# Tuning a nanobody against a HicB family antitoxin

The surface this nanobody covers is a set of β-strands and the helix beside them, on a type II toxin-antitoxin system HicB family antitoxin from Chloroflexota. The binder's CDR2 lies over the strands, while CDR3 runs along a strand edge and reaches the helix.

Target sequence: MEQTFEATIEKRDKWYIGWVDAVPGAFSQGKTIKEVEENLKEAVQLILESQRELRDKGTGGEIVKRKIQVQV

Starting nanobody: QVQLQESGGGLVQPGGSLRLSCAASGFTLDDAIMSWVRQAPGEGREWVSDILAFDDFTFYADSVKGRFTIARDNVKNTLYLLMDSLKSDDTAVYYCARHMKFVIVRIGEGFKHWGQGTQVTVSS

Computed backbone of the complex, before any changes:
């Protein structure tokens, strides 16, 4: 399933750095905006795949699901 | 073939200094995003610092900021970690690591190659 994420890209002197606020820990570097975007796709995939693996392994403990309300 | 070889670890007193080295072969450090990562006994790996490709822009973990300096020498193709004001909490095996090409993910598979590690022991 394809998902859309908003990328933030900062220009430095001769290169760019990018990240996705919605996916903490996913950053990339590149010489062009297009390069940063391609590398961010890999960074986001690595973070999301890592999170999925942790969830799938579980701890074997009892699971309780609760809803919380947060003022935003 | 890519190889990373750390050296310079040892036993040091609190408040002391060490310089770790990481000799790289099989690629040019200037083209890579490089990191130091440490692992204390019985704990998980903790990211310490990055140096980005193309220029010497750097990031540091809060726990080492102001005390540690990451640097590279493109002539010798060697990465350094200059550690000052060492504390007992800095005791760990220190690894030199190469990120996946231009992908900055500081966990798990975000690192493509690892060195063997060098032990730093800060003893009171």
């Amino acid at each position: 399933m394809e998902q859309t994420f908003e990328a933030t890209i900062e220009k430095r002197d001769k290169w760019y750095i990018g990240w996705v606020d919605a996916v903490p820990g996913a950053f990339s570097q590149g010489k062009t905006i297009k390069e940063v975007e391609e590398n961010l796709k890999e960074a986001v995939q690595l973070i999301l795949e890592s999170q999925r693996e942790l969830r799938d392994k579980g701890t074997g403990g009892e699971i309780v699901k609760r809803k919380i309300q947060v003022q935003v | 073939q890519v190889q990373l070889q750390e050296s310079g670890g040892g036993l040091v007193q609190p408040g002391g200094s060490l310089r770790l080295s990481c000799a790289a072969s099989g690629f040019t450090l200037d083209d890579a995003i490089m990191s130091w990562v440490r692992q204390a006994p019985g704990e998980g790996r903790e990211w310490v610092s990055d140096i980005l490709a193309f220029d010497d822009f750097t990031f540091y973990a809060d726990s080492v900021k102001g005390r540690f300096t990451i640097a590279r020498d493109n002539v010798k193709n060697t990465l350094y970690l200059l550690m000052d004001s060492l504390k007992s909490d800095d005791t760990a095996v220190y690894y030199c690591a190469r990120h996946m090409k231009f992908v900055i993910v500081r966990i798990g598979e975000g690192f493509k190659h690892w060195g063997q590690g060098t032990q730093v022991t800060v003893s009171s």

All structures and binding outcomes here are computed, and none comes from an experiment. Residues are numbered sequentially along each chain, without an antibody numbering scheme. Each candidate is built on the baseline, meaning the best design so far, and compared with it.

## 1. E109S

This substitution is computed to be favorable and enters the baseline. Glu109 in CDR3 only grazes Leu46 on the target helix, as does serine, while binder Ile107 loses its packing against target Ile47. The contacts don't explain the gain, though a small neutral residue may be easier to accommodate beside a hydrophobic patch.

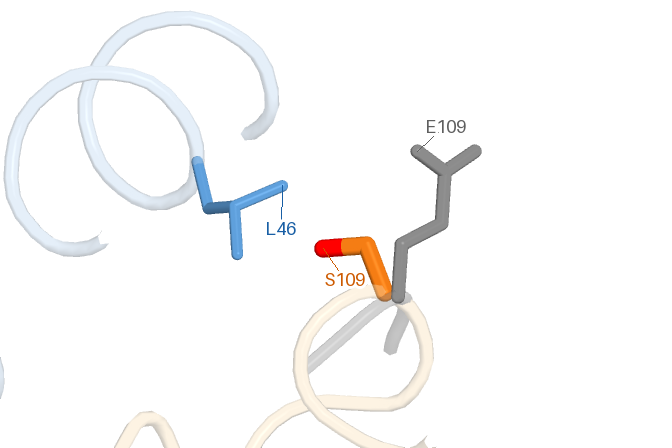
E109S near target Leu46, with the old side chain gray, the new one orange and target residues blue. Only one of the repeated predictions is pictured each time, with dashes for its possible hydrogen bonds; a bond that most other predictions lack is treated as absent in the text.

## 2. F54W

The candidate scores about level with the baseline, so Phe54 stays. This CDR2 residue rests against target Trp15 and Lys31. The larger indole also reaches target Gln29 and Gly30, but the extra coverage brings no clear predicted benefit here.

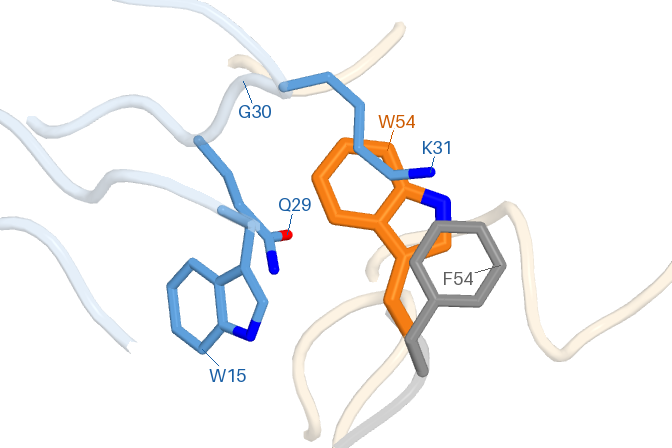
F54W with target Trp15, Gln29, Gly30 and Lys31.

## 3. F54G + F102L

Together these score below the baseline. Glycine gives up the ring's packing on target Trp15 and Lys31, whereas Leu102 in CDR3 keeps both the backbone hydrogen bond and the packing with target Gln29. The missing ring at 54 is a plausible cause, but neighboring contacts also shift and neither substitution is isolated.

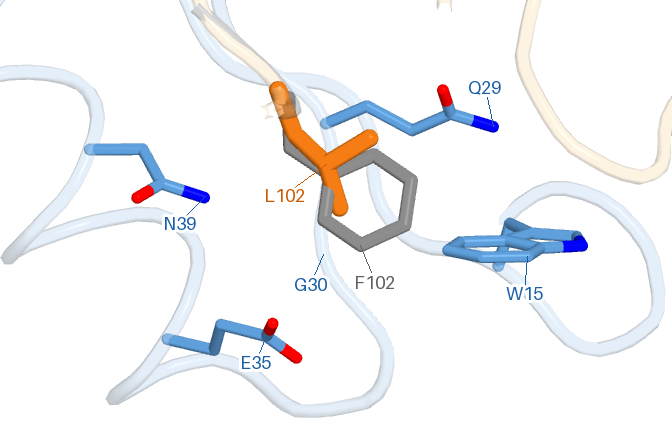
F102L with target Trp15, Gln29, Gly30, Glu35 and Asn39.

## 4. L52F

Phenylalanine here is computed to be strongly unfavorable. Leu52 in CDR2 sits against target Gln29, and the variant cannot be placed reliably on the target. A rigid ring may be too bulky for the space that leucine fills.

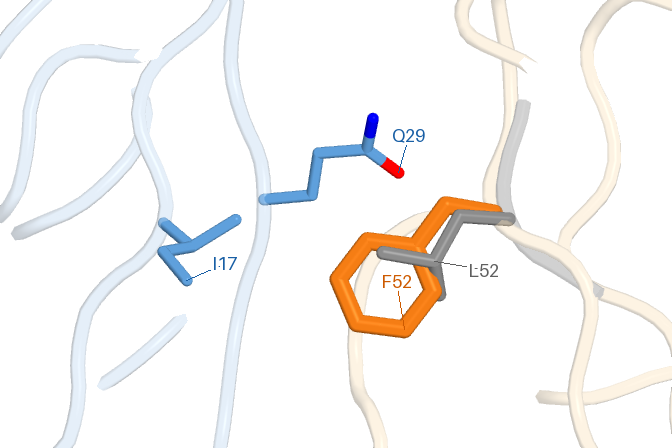
L52F with target Ile17 and Gln29.

## 5. G110N

This candidate scores far below the baseline. Gly110 in CDR3 just brushes target Leu46, and with asparagine no trustworthy binding mode emerges. The loop may need glycine's small size or its unusual backbone freedom.

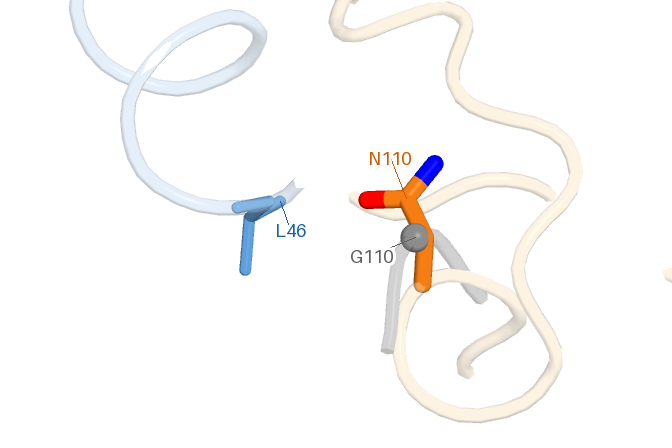
G110N beside target Leu46.

## 6. A53G

Removing this methyl group is computed to be highly unfavorable. Ala53 in CDR2 hydrogen bonds to target Gln29 through its backbone. Glycine could make the same bond in principle, yet the variant's placement is uncertain, perhaps because the loop becomes too flexible.

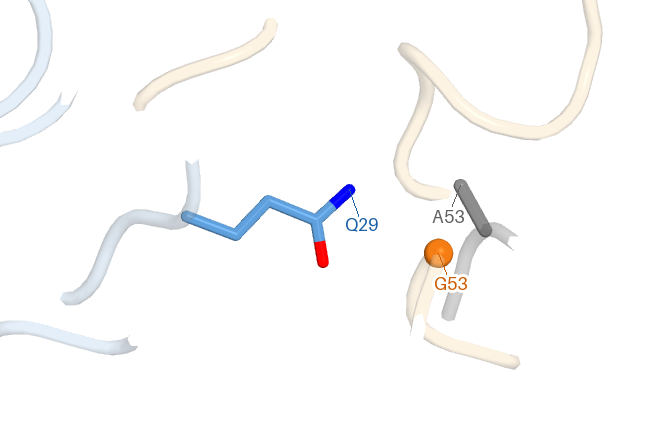
A53G beside target Gln29.

## 7. F57E

The glutamate variant scores below the baseline. Phe57 in CDR2 lies against target Arg12, and Glu57 replaces that packing with a salt bridge, while binder Val103 loses contact with target Asn39. An exposed ion pair competes with water, so it may be worth less than a ring laid along the arginine.

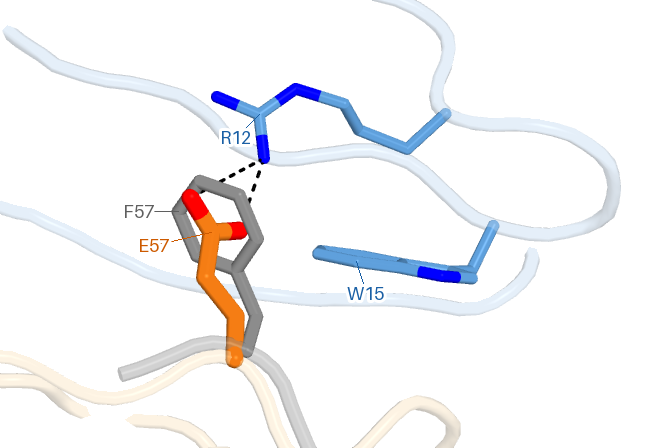
F57E with target Arg12 and Trp15.

## 8. M100K

Lysine scores above the baseline and is carried forward with E109S. Met100 in CDR3 packs against target Glu42, while Lys100 only skims Glu42 and Leu46 on that helix. A positive charge probably suits the acidic neighbor better, although no salt bridge is modelled in this candidate.

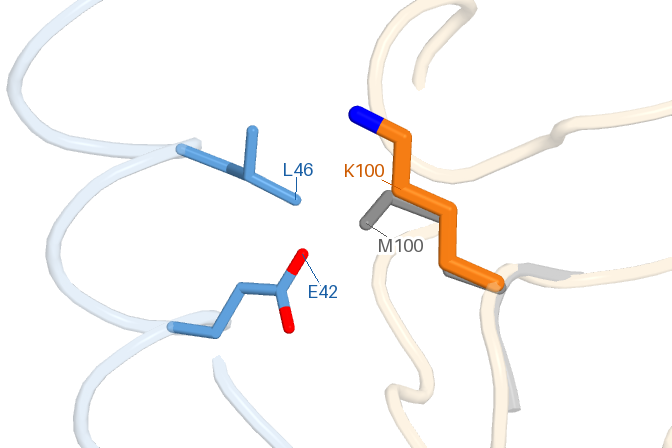
M100K with target Glu42 and Leu46.

## 9. L52T

The computed effect is strongly unfavorable. In this baseline Leu52 contacts target Trp15 and Gln29, but threonine hardly reaches Gln29. Binder Phe59 also loses target Ile17, and binder Ile104 loses target Ser28. Taken with L52F, this suggests a site fitted to leucine's size and shape.

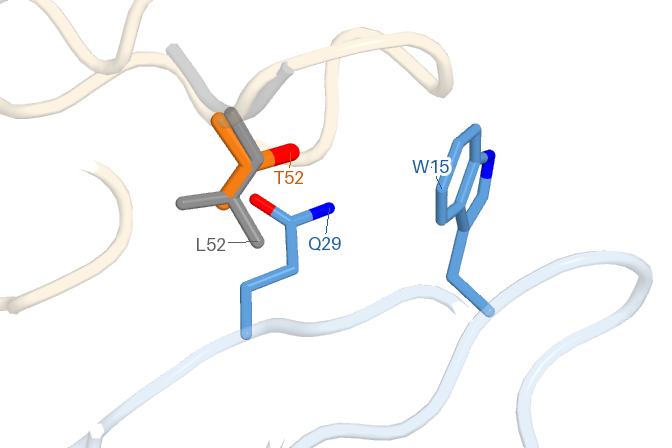
L52T with target Trp15 and Gln29.

## 10. F54W + F102G

The pair scores far above the baseline, and both substitutions are kept. Trp54 adds target Gly30 to the existing contacts with Trp15, Gln29 and Lys31. Gly102 gives up packing on target Gln29 but retains the backbone hydrogen bond, and binder Val105 loses contact with target Leu46.

F54W alone is about neutral on an earlier baseline, which points to F102G or to the combination. Removing the side chain at 102 may let CDR3 settle more comfortably against the strand edge.

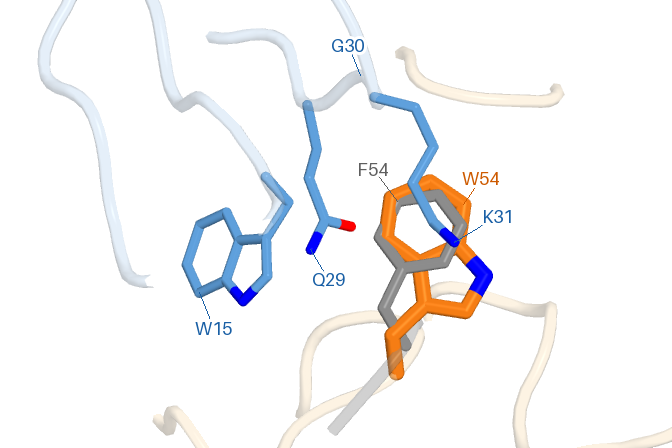
F54W among target Trp15, Gln29, Gly30 and Lys31.

## 11. S109Y

Tyrosine is computed to be very unfavorable. Where Ser109 only grazes target Leu46, the ring packs against target Ser50, and binder Lys100 gains a salt bridge to target Glu42. Those additions don't account for the result, but bulk here may push the binder out of its preferred position.

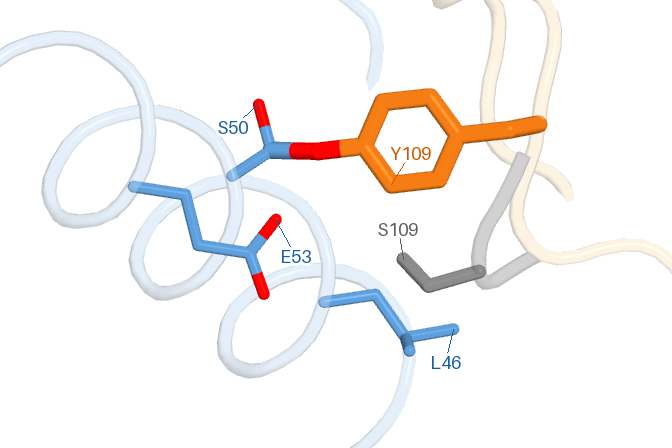
S109Y with target Leu46, Ser50 and Glu53, the old binder laid onto the new pose.

## 12. W54Y + D55L

This CDR2 pair scores below the baseline. Tyr54 keeps target Trp15 but loses Gln29, Gly30 and Lys31. Leu55 still touches that tryptophan but cannot make aspartate's hydrogen bond to it. Binder Leu52 and Phe57 also trade target Trp15 for Ile17. Either substitution could be responsible for the drop.

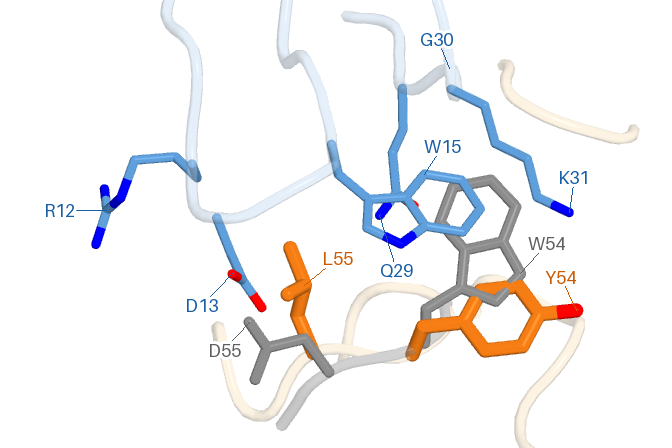
W54Y + D55L with target Arg12, Asp13, Trp15, Gln29, Gly30 and Lys31.

## 13. G102H

With histidine, the design scores far below the baseline. The backbone bond to target Gln29 survives and side-chain packing on it returns. Binder Val103 and Val105 gain target Asn39 and Leu46, respectively. A poorer result despite added contacts supports the idea that a ring at 102 is a burden.

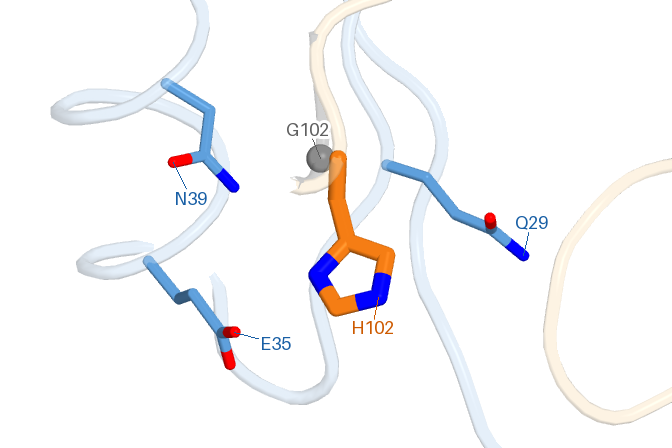
G102H with target Gln29, Glu35 and Asn39.

## 14. R106W

This substitution is computed to be strongly unfavorable. Arg106 in CDR3 has no persistent target contact, whereas tryptophan lies against target Phe27. The contacts leave the loss unexplained, though arginine may help keep this part of the loop facing solvent.

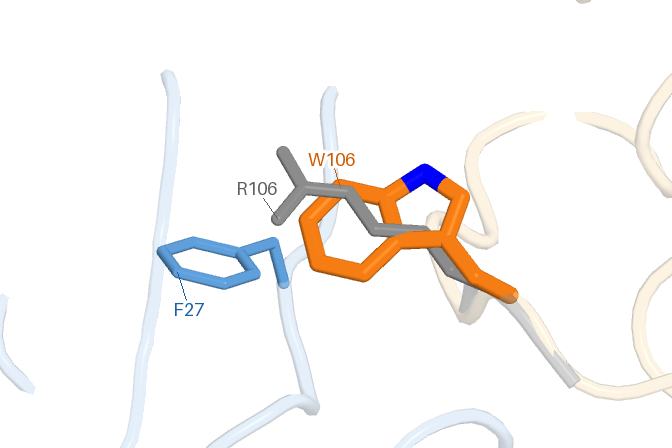
R106W beside target Phe27.

## 15. A53V + R106S

The double variant scores far below the baseline. It has no dependable modelled pose, so the fate of the bond from binder Ala53 to target Gln29 is unknown. Branched valine may crowd CDR2, or CDR3 may miss its arginine, and this candidate cannot separate the two.

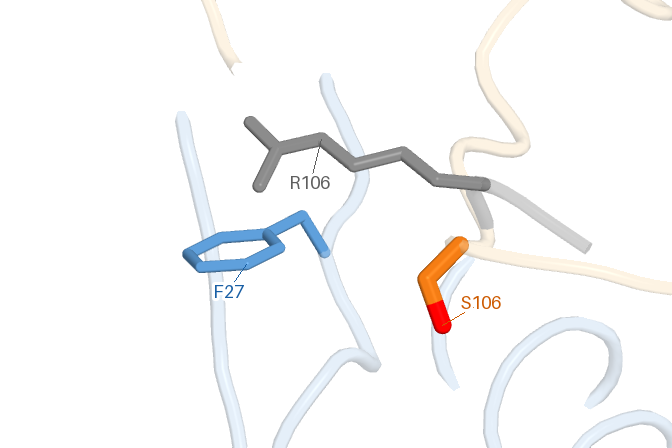
R106S beside target Phe27.

## 16. I104V

Shortening this CDR3 side chain is computed to be unfavorable. Both residues pair their backbone with target Phe27 and pack against Phe27 and Ser28. With the same partners retained, isoleucine's extra carbon presumably just fills the space better.

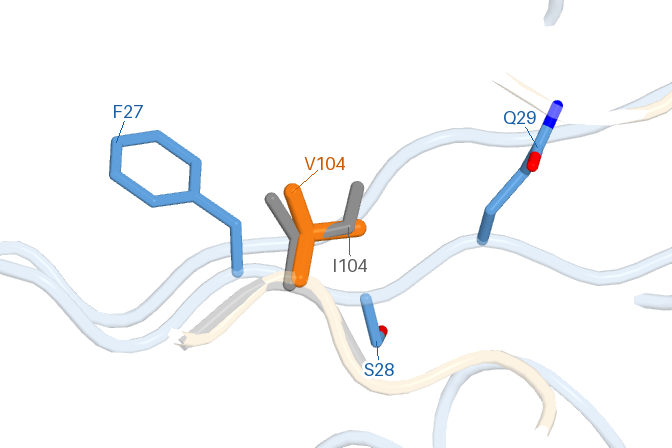
I104V with target Phe27, Ser28 and Gln29.

## 17. S109M

Methionine scores far below the serine baseline. It keeps the glancing contact with target Leu46 and adds an equally faint one with Ser50. Serine is preferred over charged, aromatic and flexible hydrophobic alternatives, so size looks like the common factor.

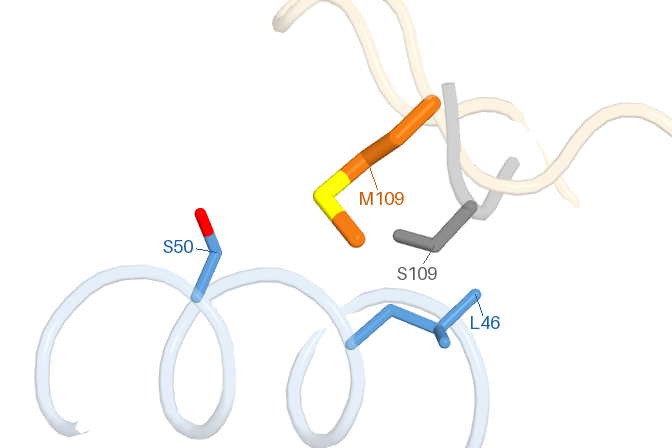
S109M with target Leu46 and Ser50.

## 18. I33D + G102R

The combination is computed to be highly unfavorable, and the complex cannot be modelled with confidence. In the baseline, Ile33 in CDR1 lightly touches target Gln29, and Gly102 bonds to that residue's backbone. New charge near this spot or bulk at 102 could each be the cause.

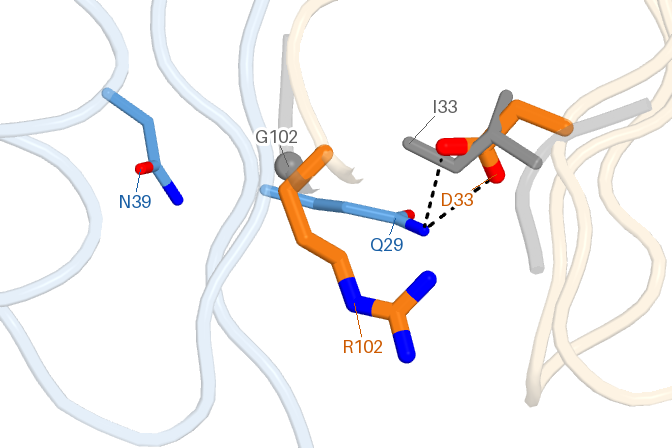
I33D + G102R with target Gln29 and Asn39.

## 19. G102Y

This candidate scores far below the baseline. Like histidine, tyrosine keeps the backbone bond and packs on target Gln29, while binder Val103 and Val105 pick up target Asn39 and Leu46. Again, the position seems better off without a ring.

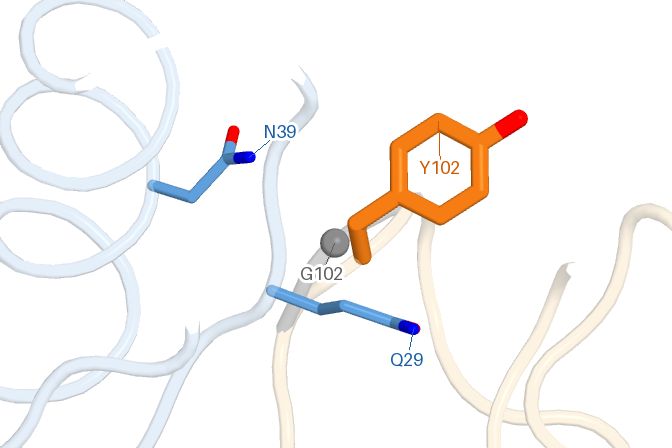
G102Y with target Gln29 and Asn39.

## What this target wants from a binder

The best design is candidate 10, carrying F54W + M100K + F102G + E109S. It scores far above the start, and its interface is predicted with confidence.

Final sequence: QVQLQESGGGLVQPGGSLRLSCAASGFTLDDAIMSWVRQAPGEGREWVSDILAWDDFTFYADSVKGRFTIARDNVKNTLYLLMDSLKSDDTAVYYCARHKKGVIVRIGSGFKHWGQGTQVTVSS

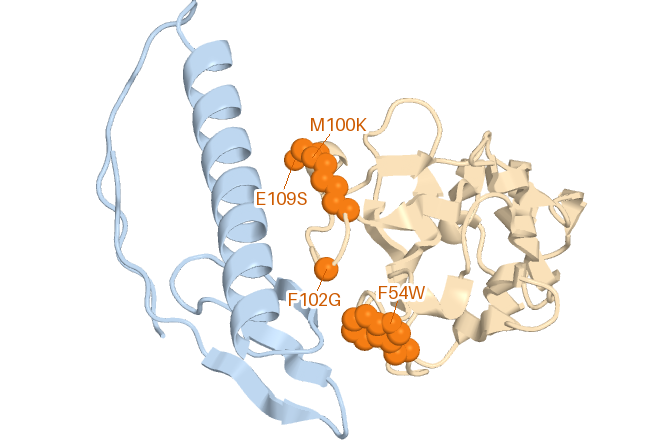
The final complex, with the target pale blue, the binder pale orange and side chains that differ from the start as orange spheres.

In CDR2, the predictions favor a close-fitting cluster around target Trp15 and Gln29. That means leucine at 52, alanine at 53 with its backbone bond, a large aromatic at 54, and phenylalanine at 57 against target Arg12. Binder Asp55 adds a hydrogen bond to target Trp15, though its value is not tested alone.

In CDR3, they favor backbone pairing from Gly102 and Ile104 to target Gln29 and Phe27, with isoleucine preferred over valine. Binder Val103 and Val105, neither of them varied, cover Glu42, Ala43 and Ile47 on the target helix. Around them, the preferred binder residues are lysine at 100 near the acidic Glu42, arginine at 106, and the small Ser109 and Gly110.

The predictions disfavor rings at 102, bulk at 109 or 110, resizing Leu52 or Ala53, and trading the ring at 57 for a salt bridge. Several candidates gain contacts and still score far lower, so extra contact alone is a poor guide to predicted binding on this surface.